Side-chain replacements in a nanobody against a Bacteroidota antitoxin domain

A surface that mixes greasy side chains, charges and exposed backbone poses a chemical problem: covering its nonpolar parts pays, but every polar group stripped of water needs a new partner. This nanobody faced such a surface on the helices and loops of a Bacteroidota protein containing an antitoxin Xre/MbcA/ParS-like toxin-binding domain. All structures were computer models, and all effects on binding were predicted from them, not measured.

Target sequence: MATIKLKNYKQIIDEIPEVNDFTNVYFYVNRYNIDQKYIKYLDDLSGLKDEIISNWLNITTRTYRNYKTKDVSLKDNTKEHIVLLLSLYKHGIEVFETKEEFEKWLTAPNILLDKKAPMDFLDTVSGLKFIDNRLTAMEYGENV

Starting nanobody: EVQLVESGGGLVQAGGSLRLSCVASGITYGLLFMAWYRQPPGNERDWVATILKSKLKYADSVKGRFTVSRDNAKNTLYLQMNSLEPEDTATYYCWDIATGIWGQGTLVTVSS

Structure prediction before any mutation:
Amino acid sequence: MATIKLKNYKQIIDEIPEVNDFTNVYFYVNRYNIDQKYIKYLDDLSGLKDEIISNWLNITTRTYRNYKTKDVSLKDNTKEHIVLLLSLYKHGIEVFETKEEFEKWLTAPNILLDKKAPMDFLDTVSGLKFIDNRLTAMEYGENV
Amino acid sequence: EVQLVESGGGLVQAGGSLRLSCVASGITYGLLFMAWYRQPPGNERDWVATILKSKLKYADSVKGRFTVSRDNAKNTLYLQMNSLEPEDTATYYCWDIATGIWGQGTLVTVSS
């Protein structure tokens, strides 16, 4: 495993745009090579099973595992979705202070979400934005 | 899921003090994102105080008189109410911001 991956993770974290910054998300996806290292970072960052992440990306679990082990070309929608998931994780960890607490919230049924878990919304861009808005509301103690 | 139970309410003379407790059970997030609200008789719920991690915010009407704290070992959120006024009469609720769960409330009556 190359030292380059550690350096690239820090660059990704520092430069990744916010979920709600649509212009910067668009430019980021087109400016950077969204390749295997982004998938590996998402996999390393998440403590969740491959089946959950592949469902978010709207791909099979087999395809997701291939993306981690092979140098394959990603579809544009998949590239954008990976960037948004990484951005959501960065924000969620900031709000909950640890990945473990963020993922506990992400996976638990929530009365504000009609008893669905926040992770159930992450297979669409609009769902990702909705969950990111919940994180922002929790930062400021917003009225519901 | 989380459950919240408030206690410590009662009848108190103006100028007095009460400490309310909100005990959480089930899945909690370290009580990081909690609020106190109150509902005066015949009125809507009003915001009282919020605790977000280590940051505390208070409504102007209670600032300097009310203090929020938590004890994670007991899974309990506290509201210390000092210098109580008749206008503080209400049912007090704790609210878990992360899940949207409300407690059942505890009644505080402040007599003149």

Numbering runs sequentially along each chain, without an antibody scheme. Every replacement was in the binder, and each mutant was built on and compared with the template, meaning the best design so far.

The first mutant was L32F, in CDR1, where leucine had only grazed target F96. It deserved a look because it was predicted to impair binding, and it was dropped. The complex could not be modelled with confidence, so no contacts explained the loss.

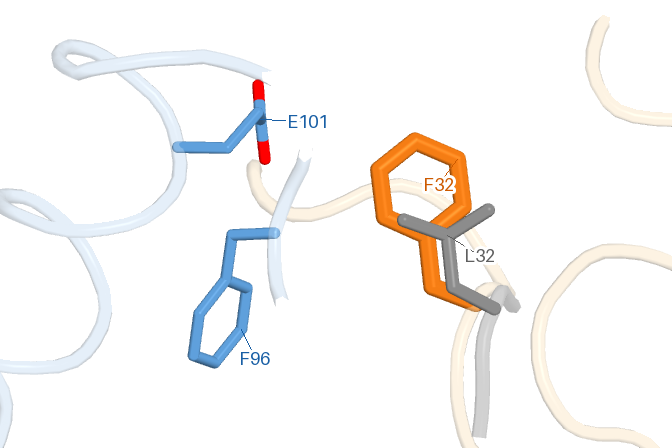
L32F beside target F96 and E101, with the old side chain in gray, the new one in orange and target residues in blue. Dashes in these pictures mark polar contacts in a single prediction; some don't hold up in repeat predictions, and the text doesn't count them.

Y29H/I97R changed two loops. In CDR1, Y29 had rested against target F96, K104 and W105 and hydrogen-bonded to the K104 backbone; in CDR3, I97 had leaned on target M138. Modelling suggested that the binder gained affinity, and this mutant became the template. H29 kept the F96 contact and bonded through its backbone to target E101, while R97 hydrogen-bonded to the backbone of target A137, M138 and G141. Binder K53 also gained a salt bridge to target E139. Arginine plausibly suited the free carbonyls at a helix end, although neither replacement was tested alone.

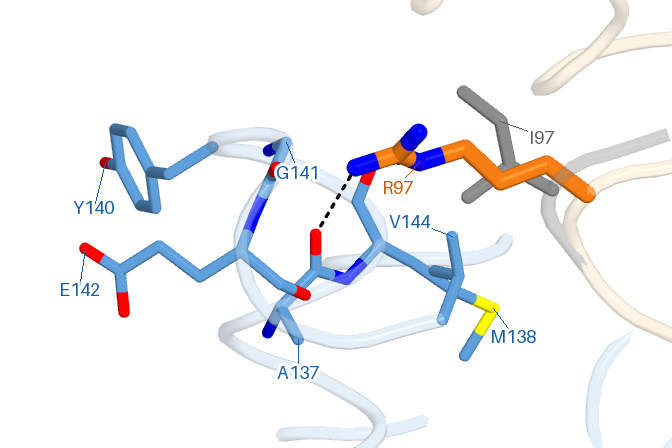
I97R among target A137, M138 and G141.

In L52F/I101L, CDR2 residue L52 had brushed target M138 and E139, and CDR3 residue I101 had lain against target I111. With both replacements in place, predicted binding was far worse than the template's. F52 pressed on M138 and E139 and L101 still met I111, but the binder lost K53's salt bridge and R97's bond to target G141. The added packing may have come at the expense of polar contacts.

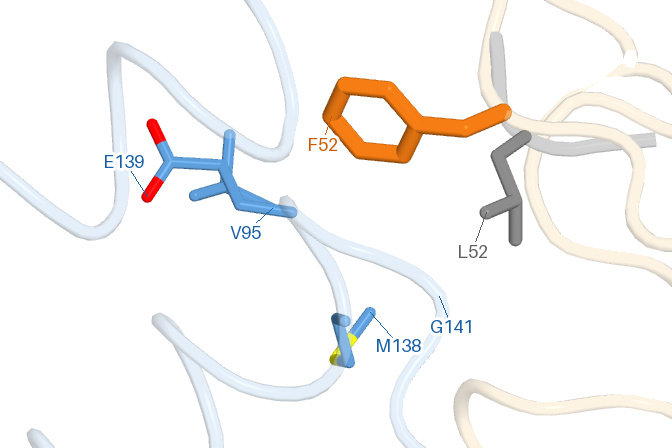
L52F near target V95, M138, E139 and G141.

T28I/I101V replaced a CDR1 threonine that skimmed target E101 and K104, along with the isoleucine on target I111. The pair merited attention because it improved computed binding, and it was carried forward. I28 touched the same neighbours just as lightly, and V101 only grazed I111, so the contacts did not account for the gain.

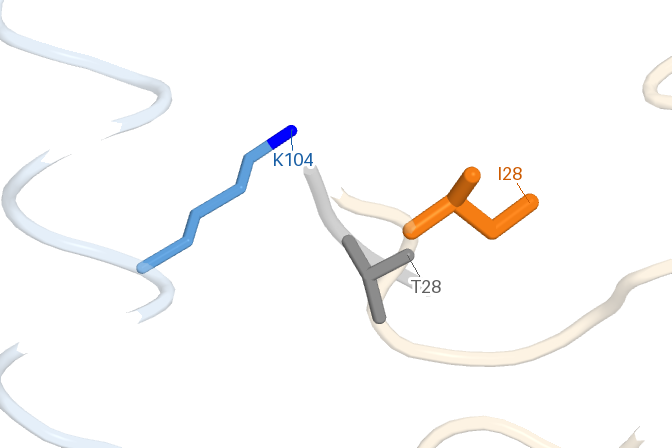
T28I next to target K104.

Next came F33L/V101I. Binder F33 had nestled against target V95, F96 and M138, while V101 lay at the edge of target I111. Upon this change, the models suggested, the binder lost much affinity. L33 no longer reached V95, and binder K53 and R97 lost their bonds to the backbone of V95 and M138, respectively. Leucine was perhaps too small to span the patch, though the restored I101, with little hold on I111, may have shared the blame.

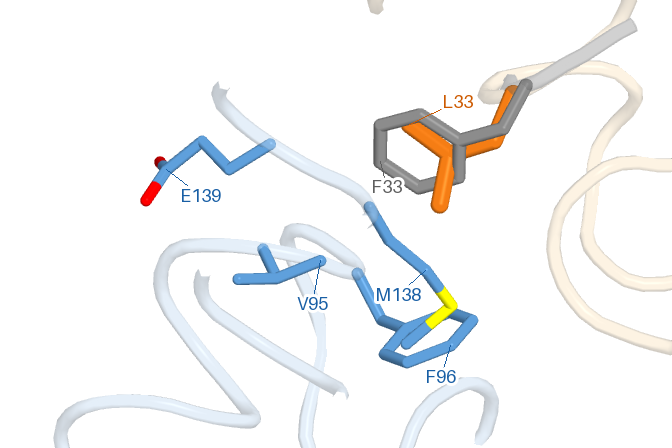
F33L facing target V95, F96 and M138.

L52F was then tried alone, replacing the leucine that lightly touched target M138 and E139. With it in place, the target was predicted to be engaged less well than by the template. The ring again settled against both residues, but binder H29 lost contact with target K104 and W105, and binder L32 with target F96. Extra bulk in CDR2 probably shifted the binder and loosened CDR1.

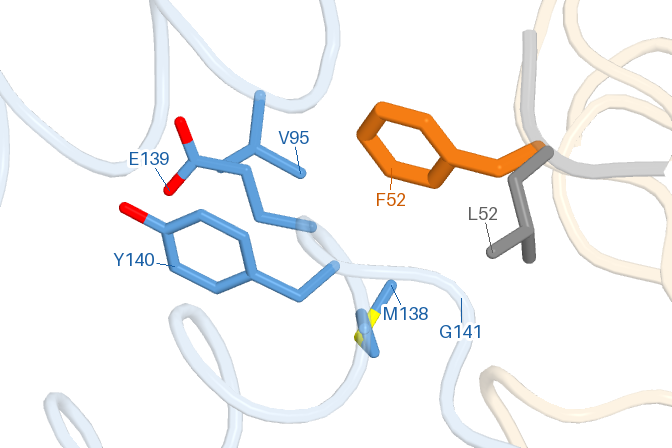
L52F alongside target M138, E139 and Y140.

R97W/G100P removed the arginine bonded to the backbone of target A137 and M138, and a CDR3 glycine that just reached target I111 and L112. This mutant was notable for a large predicted loss of binding. No reliable bound arrangement emerged. Tryptophan could not have offered arginine's array of hydrogen-bond donors, and proline may have distorted the loop, but their effects could not be separated.

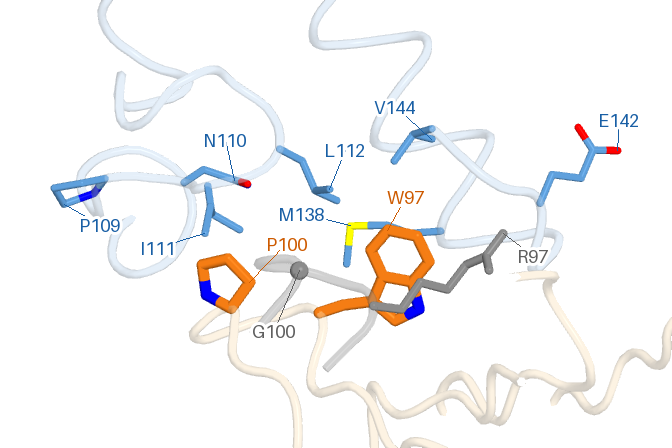
R97W/G100P with target I111, L112, M138 and V144.

G100F changed only that glycine beside target I111 and L112. Modelling indicated that affinity fell steeply. Yet F100 lay against target I111, L112 and V144, and binder R97 gained a bond to the target E142 backbone, while binder H29 slipped off target W105. The contacts hardly explained so large a loss; the loop may have needed glycine's small size or unusual backbone freedom.

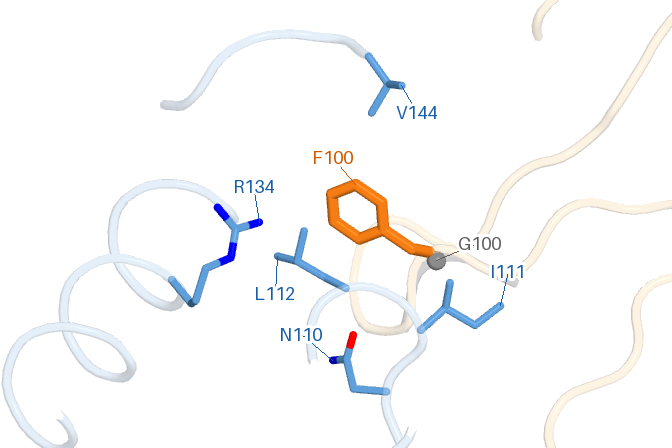
G100F near target I111, L112 and V144.

In G30S/R97P, CDR1 residue G30 had made glancing contact with target E101, and R97 had held the backbone of target A137 and M138. With this pair in place, modelled binding was weaker than the template's. S30 stayed marginal, and P97 merely brushed target L112. Proline cannot donate hydrogen bonds, so losing arginine's bonds was a likely cause, though serine may have contributed.

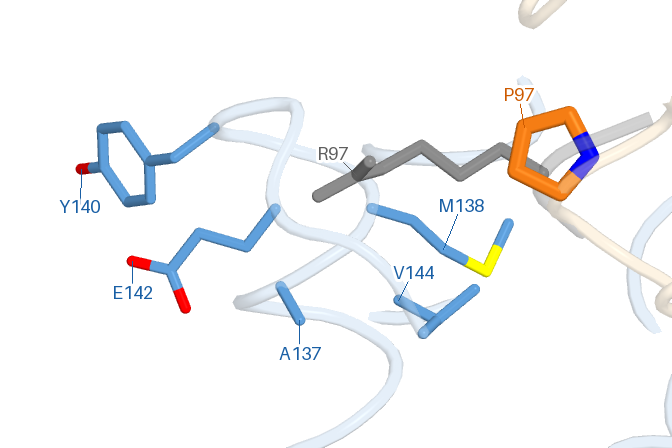
R97P with target A137, M138 and Y140.

A98V enlarged a CDR3 alanine that sat against target F96 and M138 and bonded through its own backbone to target W105 and N110. It was worth examining because it severely impaired predicted binding. V98 touched F96 and W105 and kept the N110 bond, but lost the W105 bond and the M138 contact. Binder K53's salt bridge and R97's bond to M138 also disappeared. In so snug a space, a branched side chain probably wedged the partners apart.

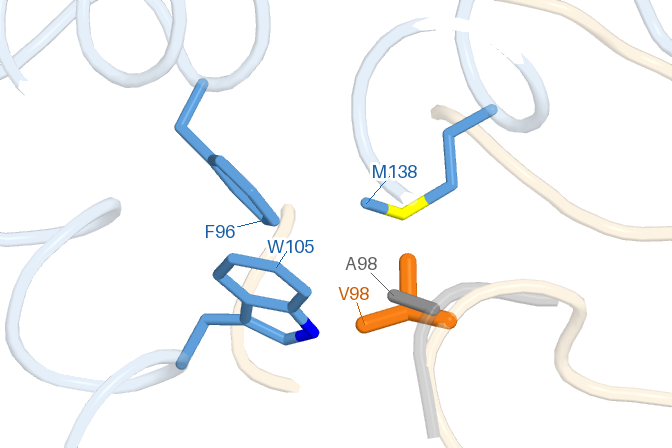
A98V among target F96, W105 and M138.

I27M/A98K altered the same closely held alanine, plus a CDR1 isoleucine that scarcely met target K104. The calculations suggested that the binder lost a great deal of affinity, and they gave no trustworthy placement. A long, charged lysine would presumably have fitted poorly where even valine was disfavored, although methionine's part remained unknown.

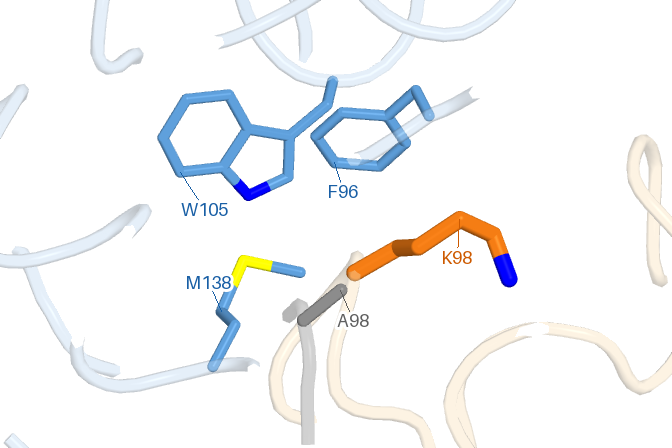
A98K beside target F96, W105 and M138.

L32K replaced a leucine that, in the current template, rested on target F96. With lysine in place, the target was predicted to be engaged better, and this mutant became the template. K32 formed salt bridges with target E97 and E101, lay along E97 and hydrogen-bonded to the F96 backbone. Binder I28 also took over from H29 against target K104 and W105. A flexible, positive side chain seemed to suit this acidic edge in a way that neither leucine nor phenylalanine could.

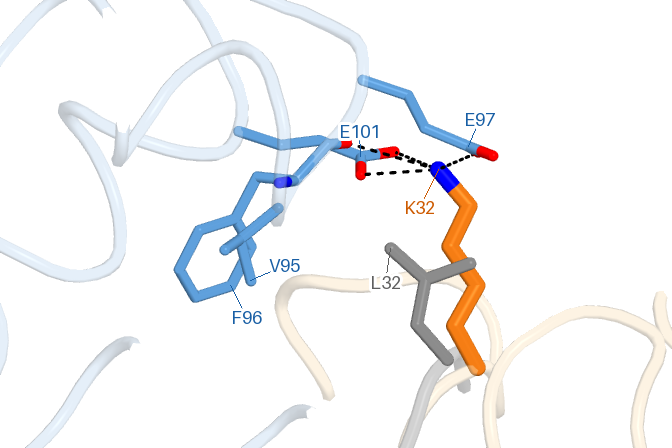
L32K near target F96, E97 and E101.

T99G trimmed a CDR3 threonine whose backbone hydrogen-bonded to that of target I111. It was instructive because predicted binding hardly moved, and the template kept its threonine. G99 made the same bond, which requires no side chain. That probably explained the tolerance, despite some contacts lost by binder I28 and R97.

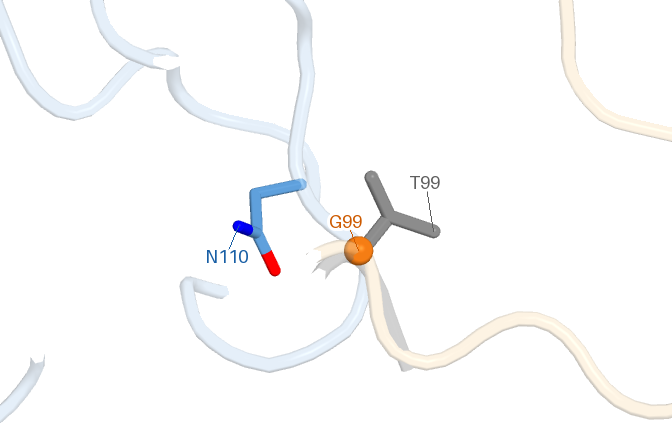
T99G next to target N110.

F33H/T99G combined that replacement with a change to the phenylalanine covering target V95, F96 and M138. Modelling suggested that the binder lost affinity. H33 still met F96 and M138 and bonded to the V95 backbone, but binder K53 lost its salt bridge and R97 its bonds to target A137 and G141. Since T99G alone had been about neutral, histidine was the likelier cause, perhaps being too small and polar for this patch.

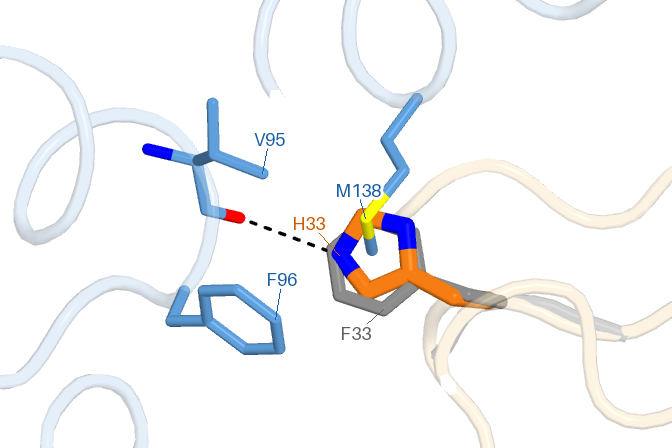
F33H facing target V95, F96 and M138.

I28Q/K32G exchanged the isoleucine lying on target K104 and W105 and the lysine paired with target E97 and E101. With these replacements, computed binding fell far below the template's. The models could not place the binder convincingly. Glycine necessarily gave up the salt bridges, and glutamine may have been a poorer partner for W105.

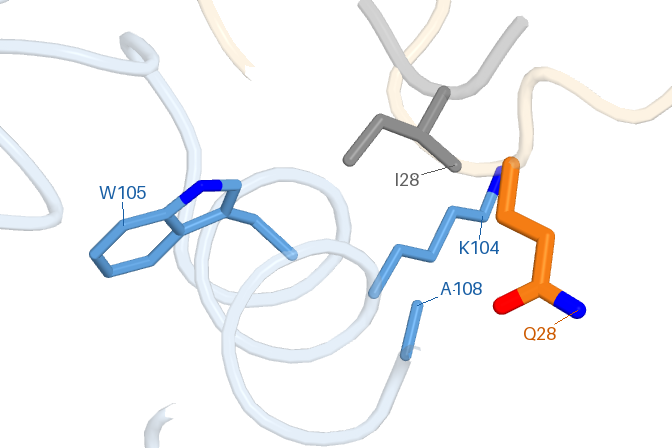
I28Q near target K104, W105 and A108.

L52F/V101L revisited the leucine at the fringe of target M138 and E139 and the valine now seated on target I111. The combination drew notice because it weakened predicted binding. F52 and L101 both pressed on those respective neighbours, but binder K53 lost its salt bridge, I28 left target W105, and H29 left target F96. As before, closer packing at position 52 appeared to cost contacts elsewhere.

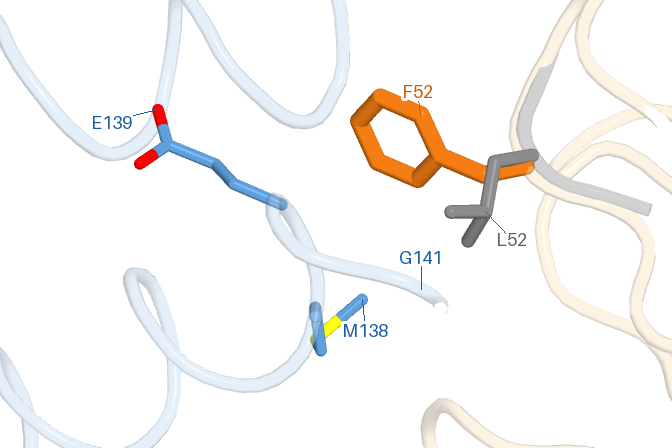
L52F beside target M138, E139 and G141.

F33M/G100L replaced the ring on target V95, F96 and M138 and the glycine skirting target N110, I111 and L112. Modelling pointed to a large loss of affinity, without a dependable structure to interpret. Either replacement could have been responsible, given the earlier mutants at both positions.

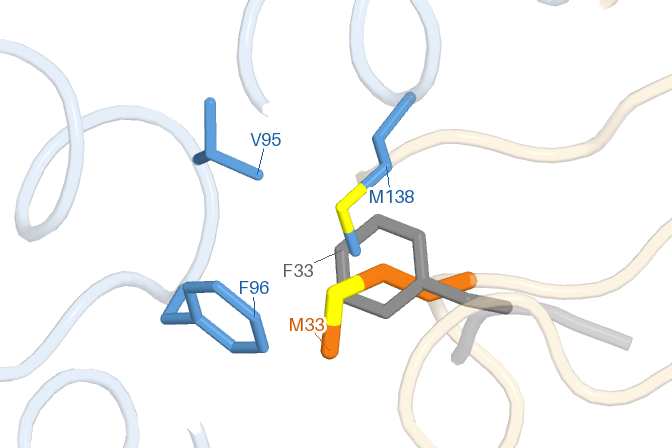
F33M with target V95, F96 and M138.

The best design overall therefore carried T28I/Y29H/L32K/I97R/I101V. It was predicted to bind far better than the starting nanobody, and its interface was modelled with moderate confidence.

Final nanobody: EVQLVESGGGLVQAGGSLRLSCVASGIIHGLKFMAWYRQPPGNERDWVATILKSKLKYADSVKGRFTVSRDNAKNTLYLQMNSLEPEDTATYYCWDRATGVWGQGTLVTVSS

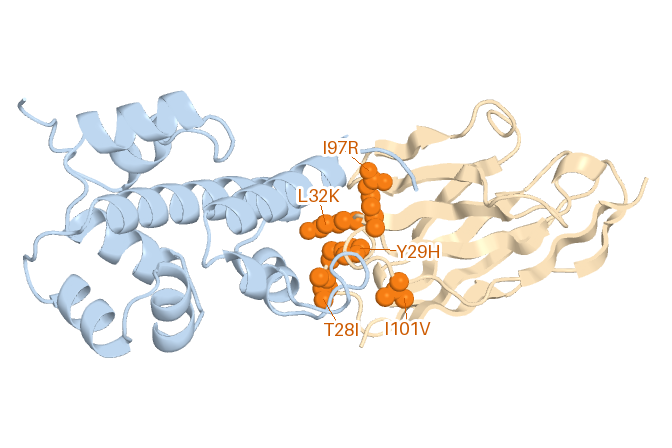
The whole final complex, with the target in pale blue, the binder in pale orange and side chains that differ from the start as orange spheres.

Taken together, the predictions favored a closely fitted nonpolar centre flanked by positive side chains. At the centre, binder F33 covered target V95, F96 and M138, while a small alanine at binder position 98 allowed backbone bonds to target W105 and N110. Around them, binder K32 paired with target E97 and E101, and binder R97 bonded to the backbone of target A137, M138 and G141. Binder I28, H29 and V101 supplied peripheral packing, though they, like R97, arrived in pairs and earned no individual credit. Position 99 appeared to work through its backbone. Binder K53 bridged to target E139, and binder Y37, W47, T50 and W95 held the target's terminal N143 and V144, but none of these was varied.

The predictions argued against larger residues at binder positions 98 and 100, against phenylalanine at 32 or 52 and, on the evidence of double mutants, against giving up F33, K32 or R97. They favored side chains that met the target's acids and exposed backbone over added bulk that disturbed the existing fit.